# Mutating a minibinder against a YbjN domain-containing protein

The surface covered by this binder ran across a set of strands, over neighbouring loops and onto a helix of the target, a YbjN domain-containing protein from an Acidimicrobiia bacterium. It mixed aromatic and aliphatic side chains with charges of both signs. The binder had 66 residues and three helices.

Target sequence: MNSTQLADLARTWHADPDSGVVGIDLSREGWVGVRFEQTVRDFTTIWFTVGELTVAYEAYLSPPPRVNGEQVYELCLKRNASYWLAHIAIDRHGDLVIRGQFPVADADEDKFDDVLGVVYELVELTFRPVVRVGFERT

Starting binder: MSEKDREKIFNILFTGFKEIKENPDSEFVKQFVIKKMGLKSDEQAEAFIEYLLEHADDILEEFEKQ

Folding the sequences together gives this model.
Amino acid sequence: MNSTQLADLARTWHADPDSGVVGIDLSREGWVGVRFEQTVRDFTTIWFTVGELTVAYEAYLSPPPRVNGEQVYELCLKRNASYWLAHIAIDRHGDLVIRGQFPVADADEDKFDDVLGVVYELVELTFRPVVRVGFERT
Amino acid sequence: MSEKDREKIFNILFTGFKEIKENPDSEFVKQFVIKKMGLKSDEQAEAFIEYLLEHADDILEEFEKQ
Repeated sequence: MNSTQLADLARTWHADPDSGVVGIDLSREGWVGVRFEQTVRDFTTIWFTVGELTVAYEAYLSPPPRVNGEQVYELCLKRNASYWLAHIAIDRHGDLVIRGQFPVADADEDKFDDVLGVVYELVELTFRPVVRVGFERT
Repeated sequence: MSEKDREKIFNILFTGFKEIKENPDSEFVKQFVIKKMGLKSDEQAEAFIEYLLEHADDILEEFEKQ
């Protein structure tokens, strides 16, 4: 599956009211943005790039923690131990992100659906603890 | 700024701010900000995005002190 076929798949998800996909973004050349609803926050957007050998993806989790950074990073590292398809990382701006990749040879609808599900779950399980520990004082 | 406006800004920073930083001119980003803040034009959205890009750290620091 190439980038054009992924964009078409995303349009199919967006048209399906049961998919949870509430938006797509194709404005960035070579990128496919897929937005889906969350319960812990309004939405997540996952950005896909289909390269020659790998499909890479990234979703935003939070800004850099303002307090208790060591505790936040420990939480994220422990969370990572339970997931194989996506991992929490720190980007070049210090933001917490969820990233992953897989071989282009494995790219099909089921694989992209698995990625959406894992990113959805990681945000659902991780977002509120990160906010509570990293941005709130009690 | 009002407490409701601060809450809306907090939600923007924790939902889409990375996308705002990386592609501030995209139509999606502008419409997201317009909808969340109740703005009336692309020009207002562009000005608000510029404000967020300049002041996000100060805004987050202010919420921490609450």

Every structure and binding effect described here was predicted by computation rather than measured. Each variant was made from the template, meaning the best design up to that point, and compared with it. Mutations always refer to the binder.

## F32V

F32, in helix 2, rested against target F43. With valine there, binding was expected to drop sharply relative to the template. No reliable pose emerged, but the short side chain probably could not replace the contact between aromatic rings.

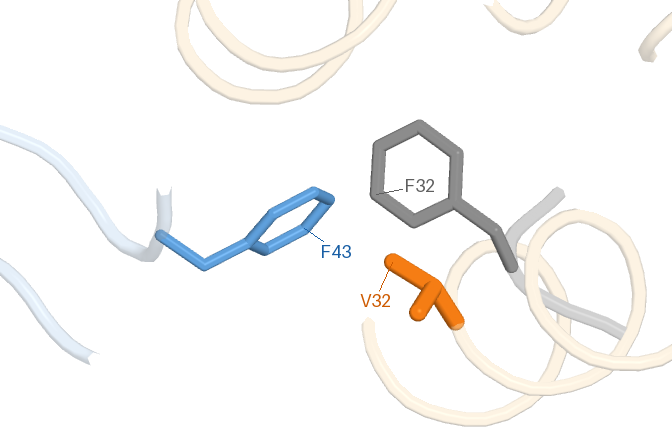
F32V beside target F43, with the old side chain gray, the new one orange and the target residue blue. Throughout, dashed lines are the polar contacts of just the one model drawn; the text goes by what most predictions agree on, which may be fewer bonds.

## K18T

K18, in helix 1, formed salt bridges with target E58 and D91 and lay against Y60 and V97. Given K18T, the variant was expected to fall far short of the template. Its placement was uncertain. Threonine lacks both the charge and the long hydrocarbon stem that likely suited lysine to this site.

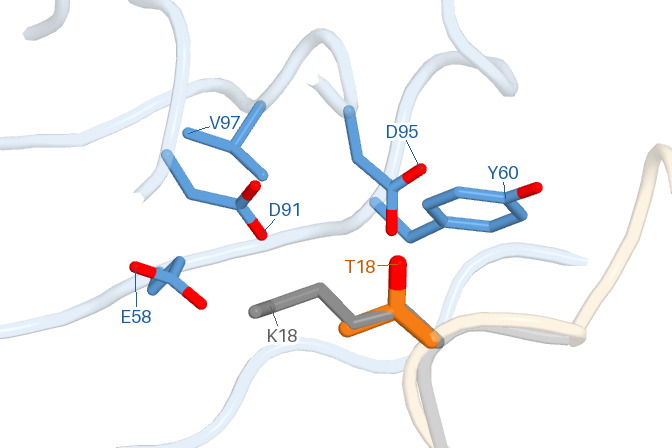
K18T laid onto the template's pose, with target E58, Y60, D91, D95 and V97.

## K18L+E19L+D57E

Here the salt-bridging K18 changed along with E19, which hydrogen-bonded to target W47, and D57, which grazed target R66. Applied to the template, these mutations were predicted to disfavor binding strongly. No dependable pose resulted. Losing the lysine's charge was again a plausible cause, though the effects could not be separated.

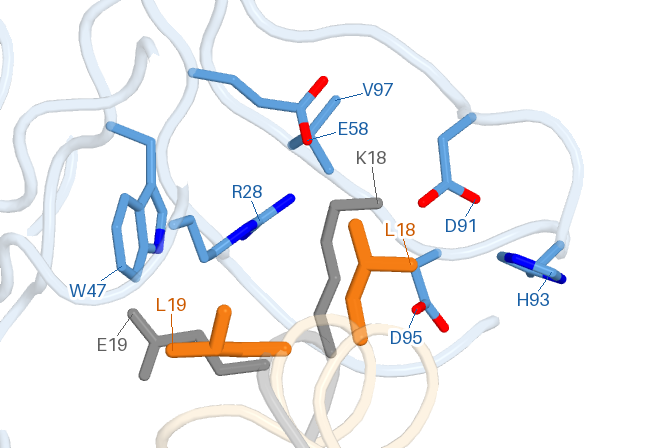
K18L and E19L laid onto the template's pose, near target W47, E58, D91 and V97.

## S26D

S26, in a binder loop, made only glancing contact with target S27. For S26D, predicted affinity declined steeply. The complex could not be modelled with confidence, and the faint original contact did not explain the loss.

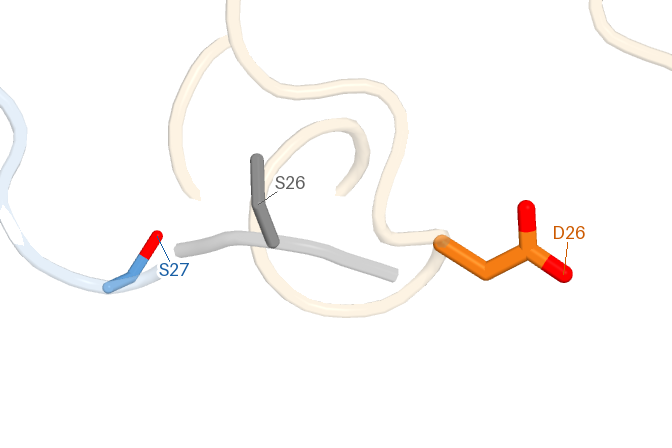
S26D superimposed on the template's pose, beside target S27.

## E22F

E22, in helix 1, sat near the like charges of target E58 and D91. Once phenylalanine replaced it, binding was expected to decrease. No trustworthy pose showed why, but removing an apparent repulsion was not enough to help.

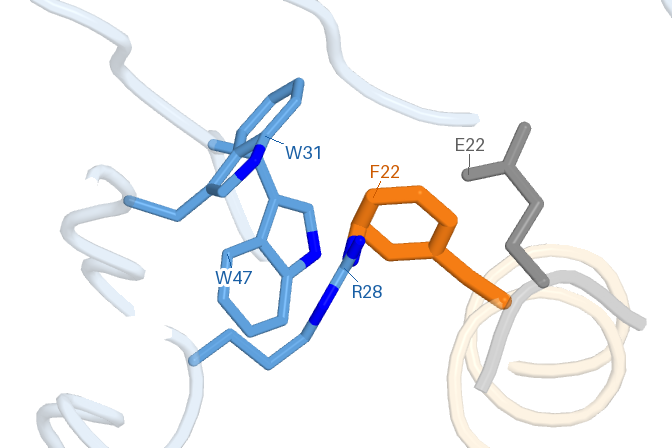
E22F with target R28, W31 and W47.

## F14I+F28D+K36N

F14, in helix 1, nestled among target S62, P63, F127, V131 and F135. In helix 2, F28 leaned on target R35 and F43, while K36 paired with target D42. The variant was expected to bind far more weakly than the template. Its pose was unresolved; the loss of either ring or of the salt bridge could have contributed.

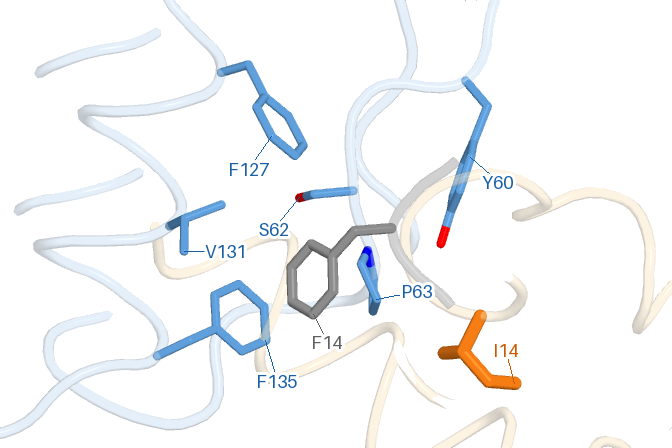
F14I laid onto the template's pose, among target P63, F127, V131 and F135.

## F28L

This time F28, the neighbour of target R35 and F43, changed alone. The mutation was predicted to be roughly binding-neutral and was not kept. L28 lay against target G23, I24, D25 and R35, with a backbone hydrogen bond to R35. Elsewhere, binder S26 gained a hydrogen bond to target D25, and binder L60 lost contact with target R66. Gains and losses may have cancelled.

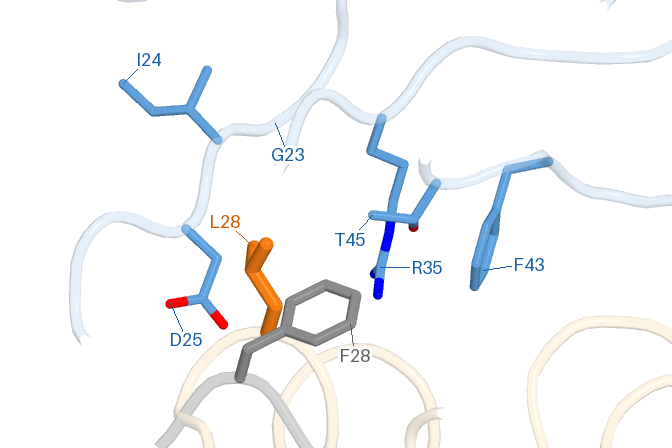
F28L with target G23, I24, D25, R35 and F43.

## T15L

T15, in helix 1, sat against target F43. With leucine there, computed affinity fell greatly. No convincing pose was found; the site may have had too little room for the larger side chain.

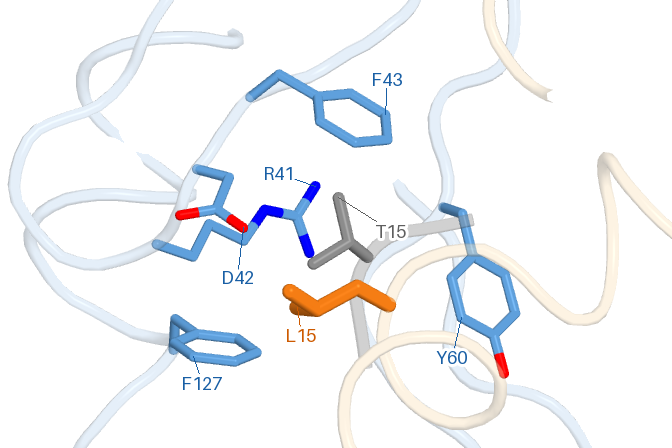
T15L with target R41, D42, F43, Y60 and F127.

## L13A+T15M+F32I

L13 made a backbone hydrogen bond to target Y60, while T15 and F32 both touched target F43. With all three mutated, binding was expected to decrease markedly. The binder could not be placed reliably. Disturbed packing around F43 would fit the earlier single mutations at positions 15 and 32.

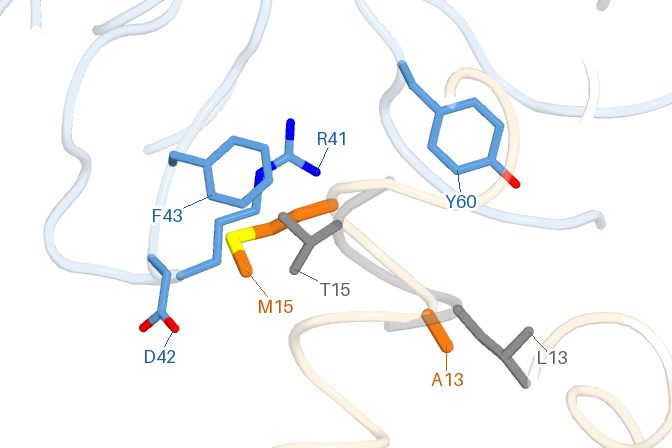
T15M and L13A with target R41, D42, F43 and Y60.

## T15S+F17M+F28E

T15 contacted target F43, F17 lay on target Y60, and F28 met target R35 and F43. Given these mutations, the variant was expected to trail the template by a wide margin. Its pose was uncertain, though reduced nonpolar contact was a possible cause. The starting design remained the template.

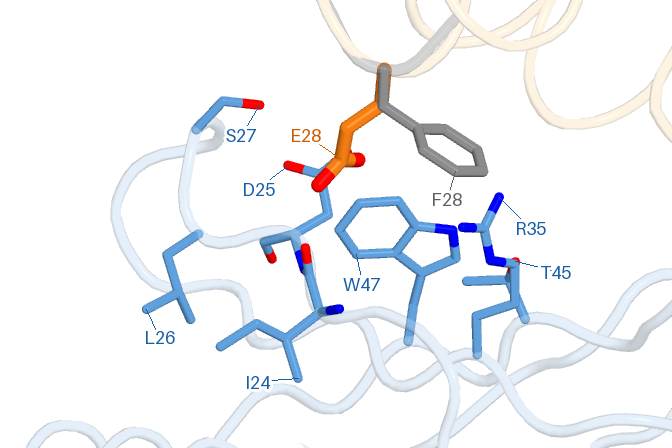
F28E laid onto the template's pose, near target I24, D25, R35 and W47.

## G16D

G16, in helix 1, scarcely reached target Y60. Applied to the template, G16D was predicted to favor binding, and it was carried forward. D16 settled against target F43, while binder N23 lost contact with target R28. The added side chain probably filled space that glycine had left empty, and may also have steadied the helix.

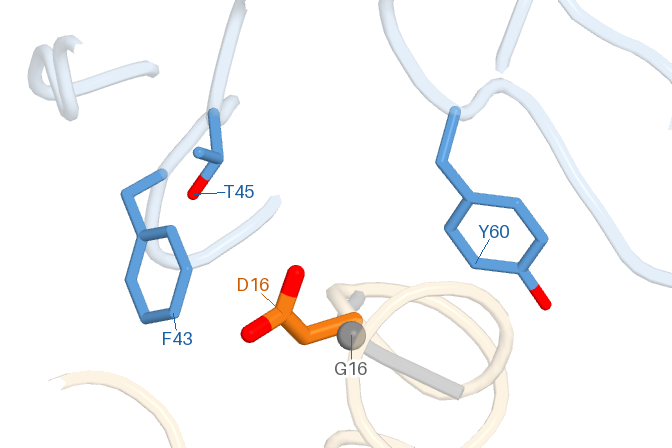
G16D with target F43, T45 and Y60.

## F32Y

The ring of F32 rested on target F43. For F32Y, modelled affinity improved, and this variant became the template. Y32 kept that contact while touching and hydrogen-bonding to target D42. Binder T15 also reached D42, and binder D16 gained a salt bridge with target R35. Unlike valine or isoleucine, tyrosine preserved the ring and added a hydroxyl, which likely suited this aromatic and acidic patch.

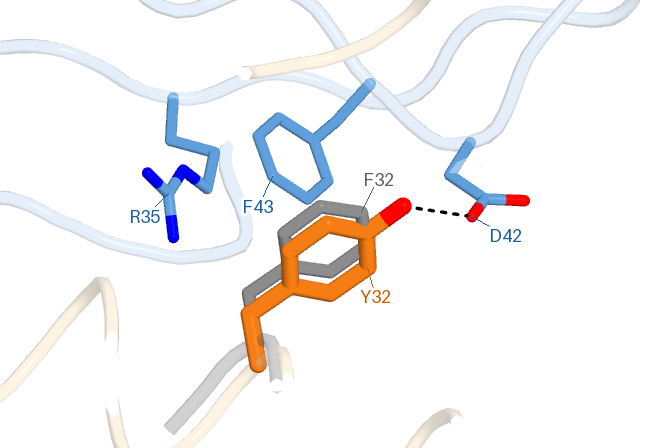
F32Y with target R35, D42 and F43.

## E64V

In this template, E64 of helix 3 formed salt bridges with target R66 and R137. With valine in its place, binding was expected to increase, and the mutation was retained. V64 pressed against target R66 and F135, while binder D57 now paired with R66. The binder seemingly gained nonpolar contact while another acid supplied that arginine's countercharge.

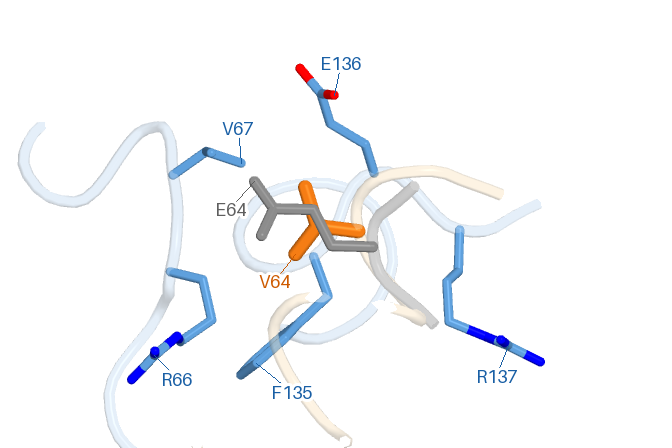
E64V with target R66, V67, F135, E136 and R137.

## E22D+F28K+D57K

E22 lay near target D91, F28 now covered target G23, I24, D25 and R35, and D57 paired with target R66. The variant was expected to fall well below the template in binding. D22 only brushed target H93. K28 touched target D25 and hydrogen-bonded to the I24 backbone, but covered less of the strand surface. K57 lost the salt bridge, and packing against target D42 and W47 loosened elsewhere. Both poorer packing and the charge reversal may have mattered.

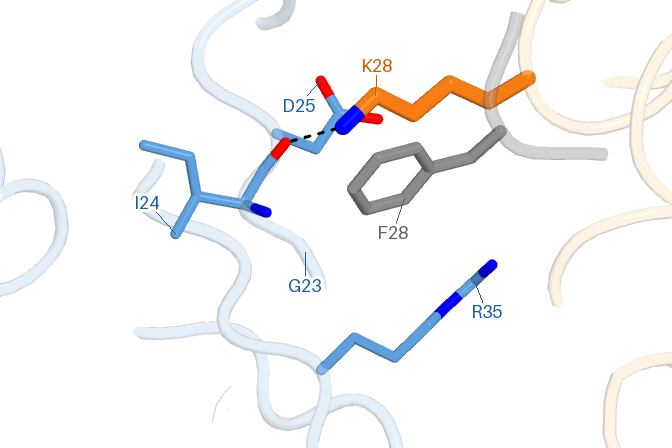
F28K with target G23, I24, D25 and R35.

## F14A+E19Q+L60Q

F14 filled the hydrophobic patch around target F127, E19 hydrogen-bonded to target W47, and L60 lay against target P63, R66 and F135. Together, the mutations were predicted to disfavor binding heavily. A14 retained only F127 and a backbone hydrogen bond to target R41, Q19 hardly reached W47, and Q60 lost R66. The emptied patch was a likely contributor, though it was not tested alone.

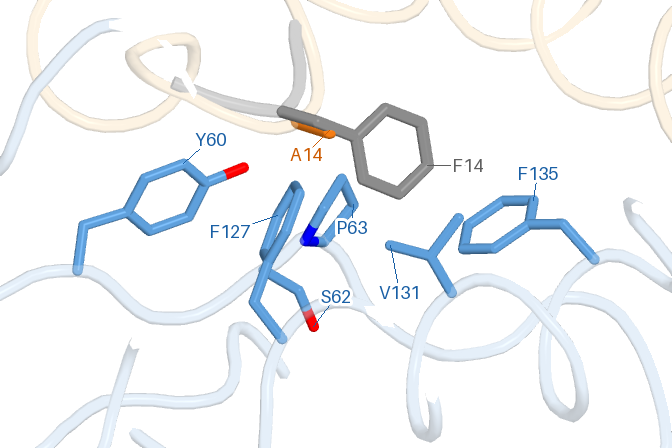
F14A with target P63, F127, V131 and F135.

## F28L on the G16D+F32Y+E64V template

F28 lay across target G23, I24, D25 and R35. For F28L, predicted affinity improved, and leucine joined the template. L28 preserved those contacts and added a backbone hydrogen bond to R35, perhaps because its smaller side chain let the backbone settle. That bond had also appeared when F28L was neutral, so the benefit seemed to depend on the intervening mutations.

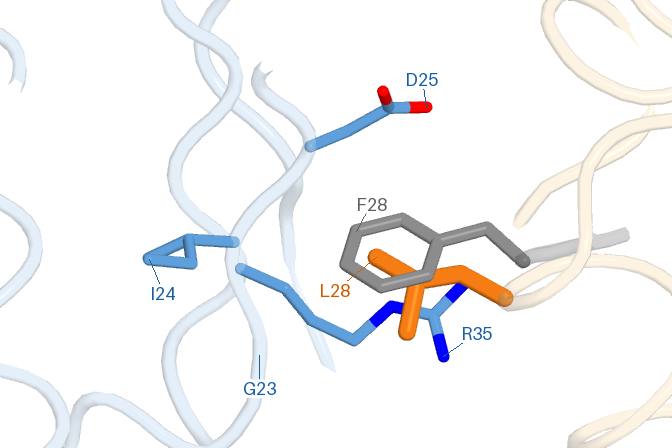
F28L with target G23, I24, D25 and R35.

## F14M

F14 touched target S62, P63, F127, V131 and F135, with a backbone hydrogen bond to R41. With methionine there, binding was expected to stay about level, and the template was unchanged. M14 lost S62 and V131, but binder F10 gained target F135 and binder T15 gained target R41. A long, flexible hydrophobic side chain could apparently stand in for the ring.

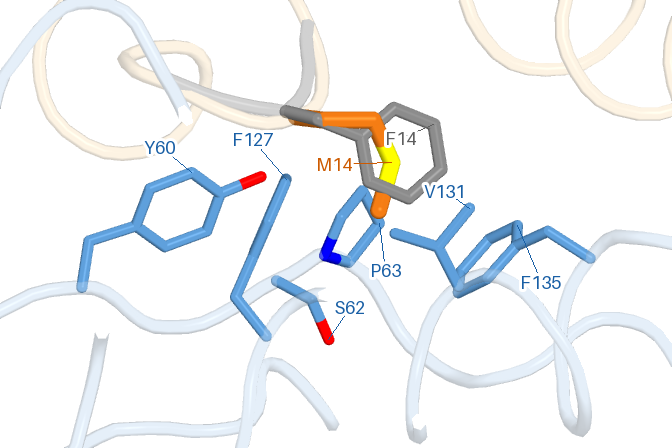
F14M with target S62, P63, F127, V131 and F135.

## F14M+V29S+F63R

F14 occupied the same patch, while V29 in helix 2 and F63 in helix 3 only skimmed target R35 and F135, respectively. Given these mutations, the variant was expected to surpass the template in binding, and all three were kept. M14 held the old contacts except V131, and S29 remained marginal. R63 hydrogen-bonded to the backbone of target F135 and formed a salt bridge with E136. Since F14M alone had been neutral, these polar contacts offered a plausible explanation, but no variant isolated F63R or V29S.

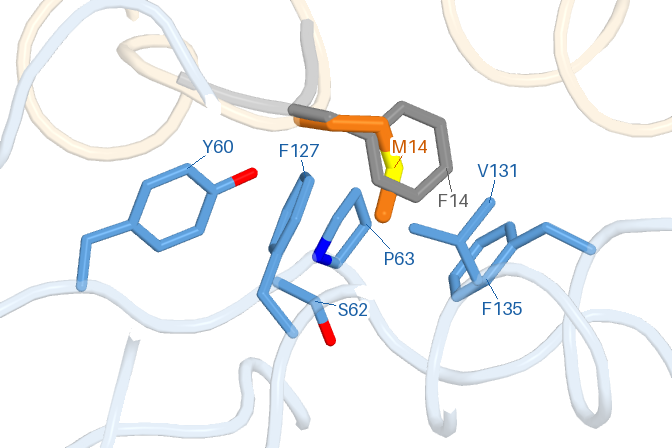
F14M in the combined variant, with target S62, P63, F127, V131 and F135.

## F14M+G16D+F28L+V29S+F32Y+F63R+E64V

The best design overall carried these seven mutations. Its interface was modelled with confidence, and it was predicted to bind far better than the starting design.

Final binder: MSEKDREKIFNILMTDFKEIKENPDSELSKQYVIKKMGLKSDEQAEAFIEYLLEHADDILEERVKQ

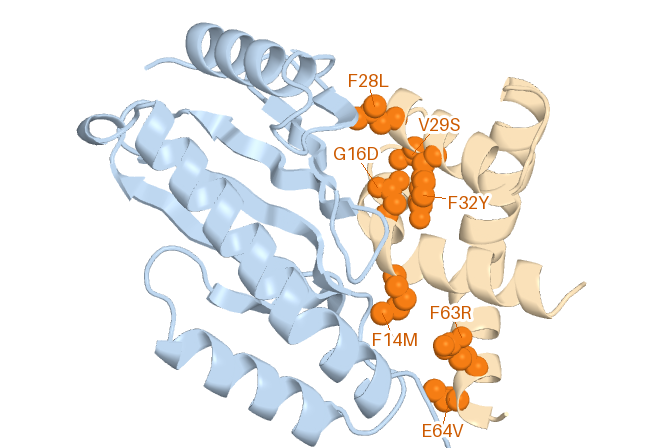
The whole final complex, with the target pale blue, the binder pale orange and the side chains that differ from the start as orange spheres.

## What this target wanted from a binder

Along binder helix 1, the predictions favored a large hydrophobic residue at position 14, either phenylalanine or methionine, against target P63, F127 and F135. They also favored lysine at 18 between target E58 and D91, threonine at 15 beside target F43, and aspartate at 16 near target F43 and R35. Glutamate at 19 stayed bonded to target W47, although it was never mutated alone.

In helix 2, the predicted preferences were tyrosine at 32 against target D42 and F43 and, in the later template, leucine at 28 over the target strands. In helix 3, valine at 64 suited target R66 and F135. Arginine at 63, facing target E136, had support only as part of a combination.

The predictions argued against removing the lysine at 18 or the ring at 32, enlarging position 15, and placing phenylalanine at 22 or aspartate at 26. Charged residues at 28, alanine or isoleucine at 14, and lysine at 57 near target R66 also looked unfavorable, with less certainty because each came with other mutations.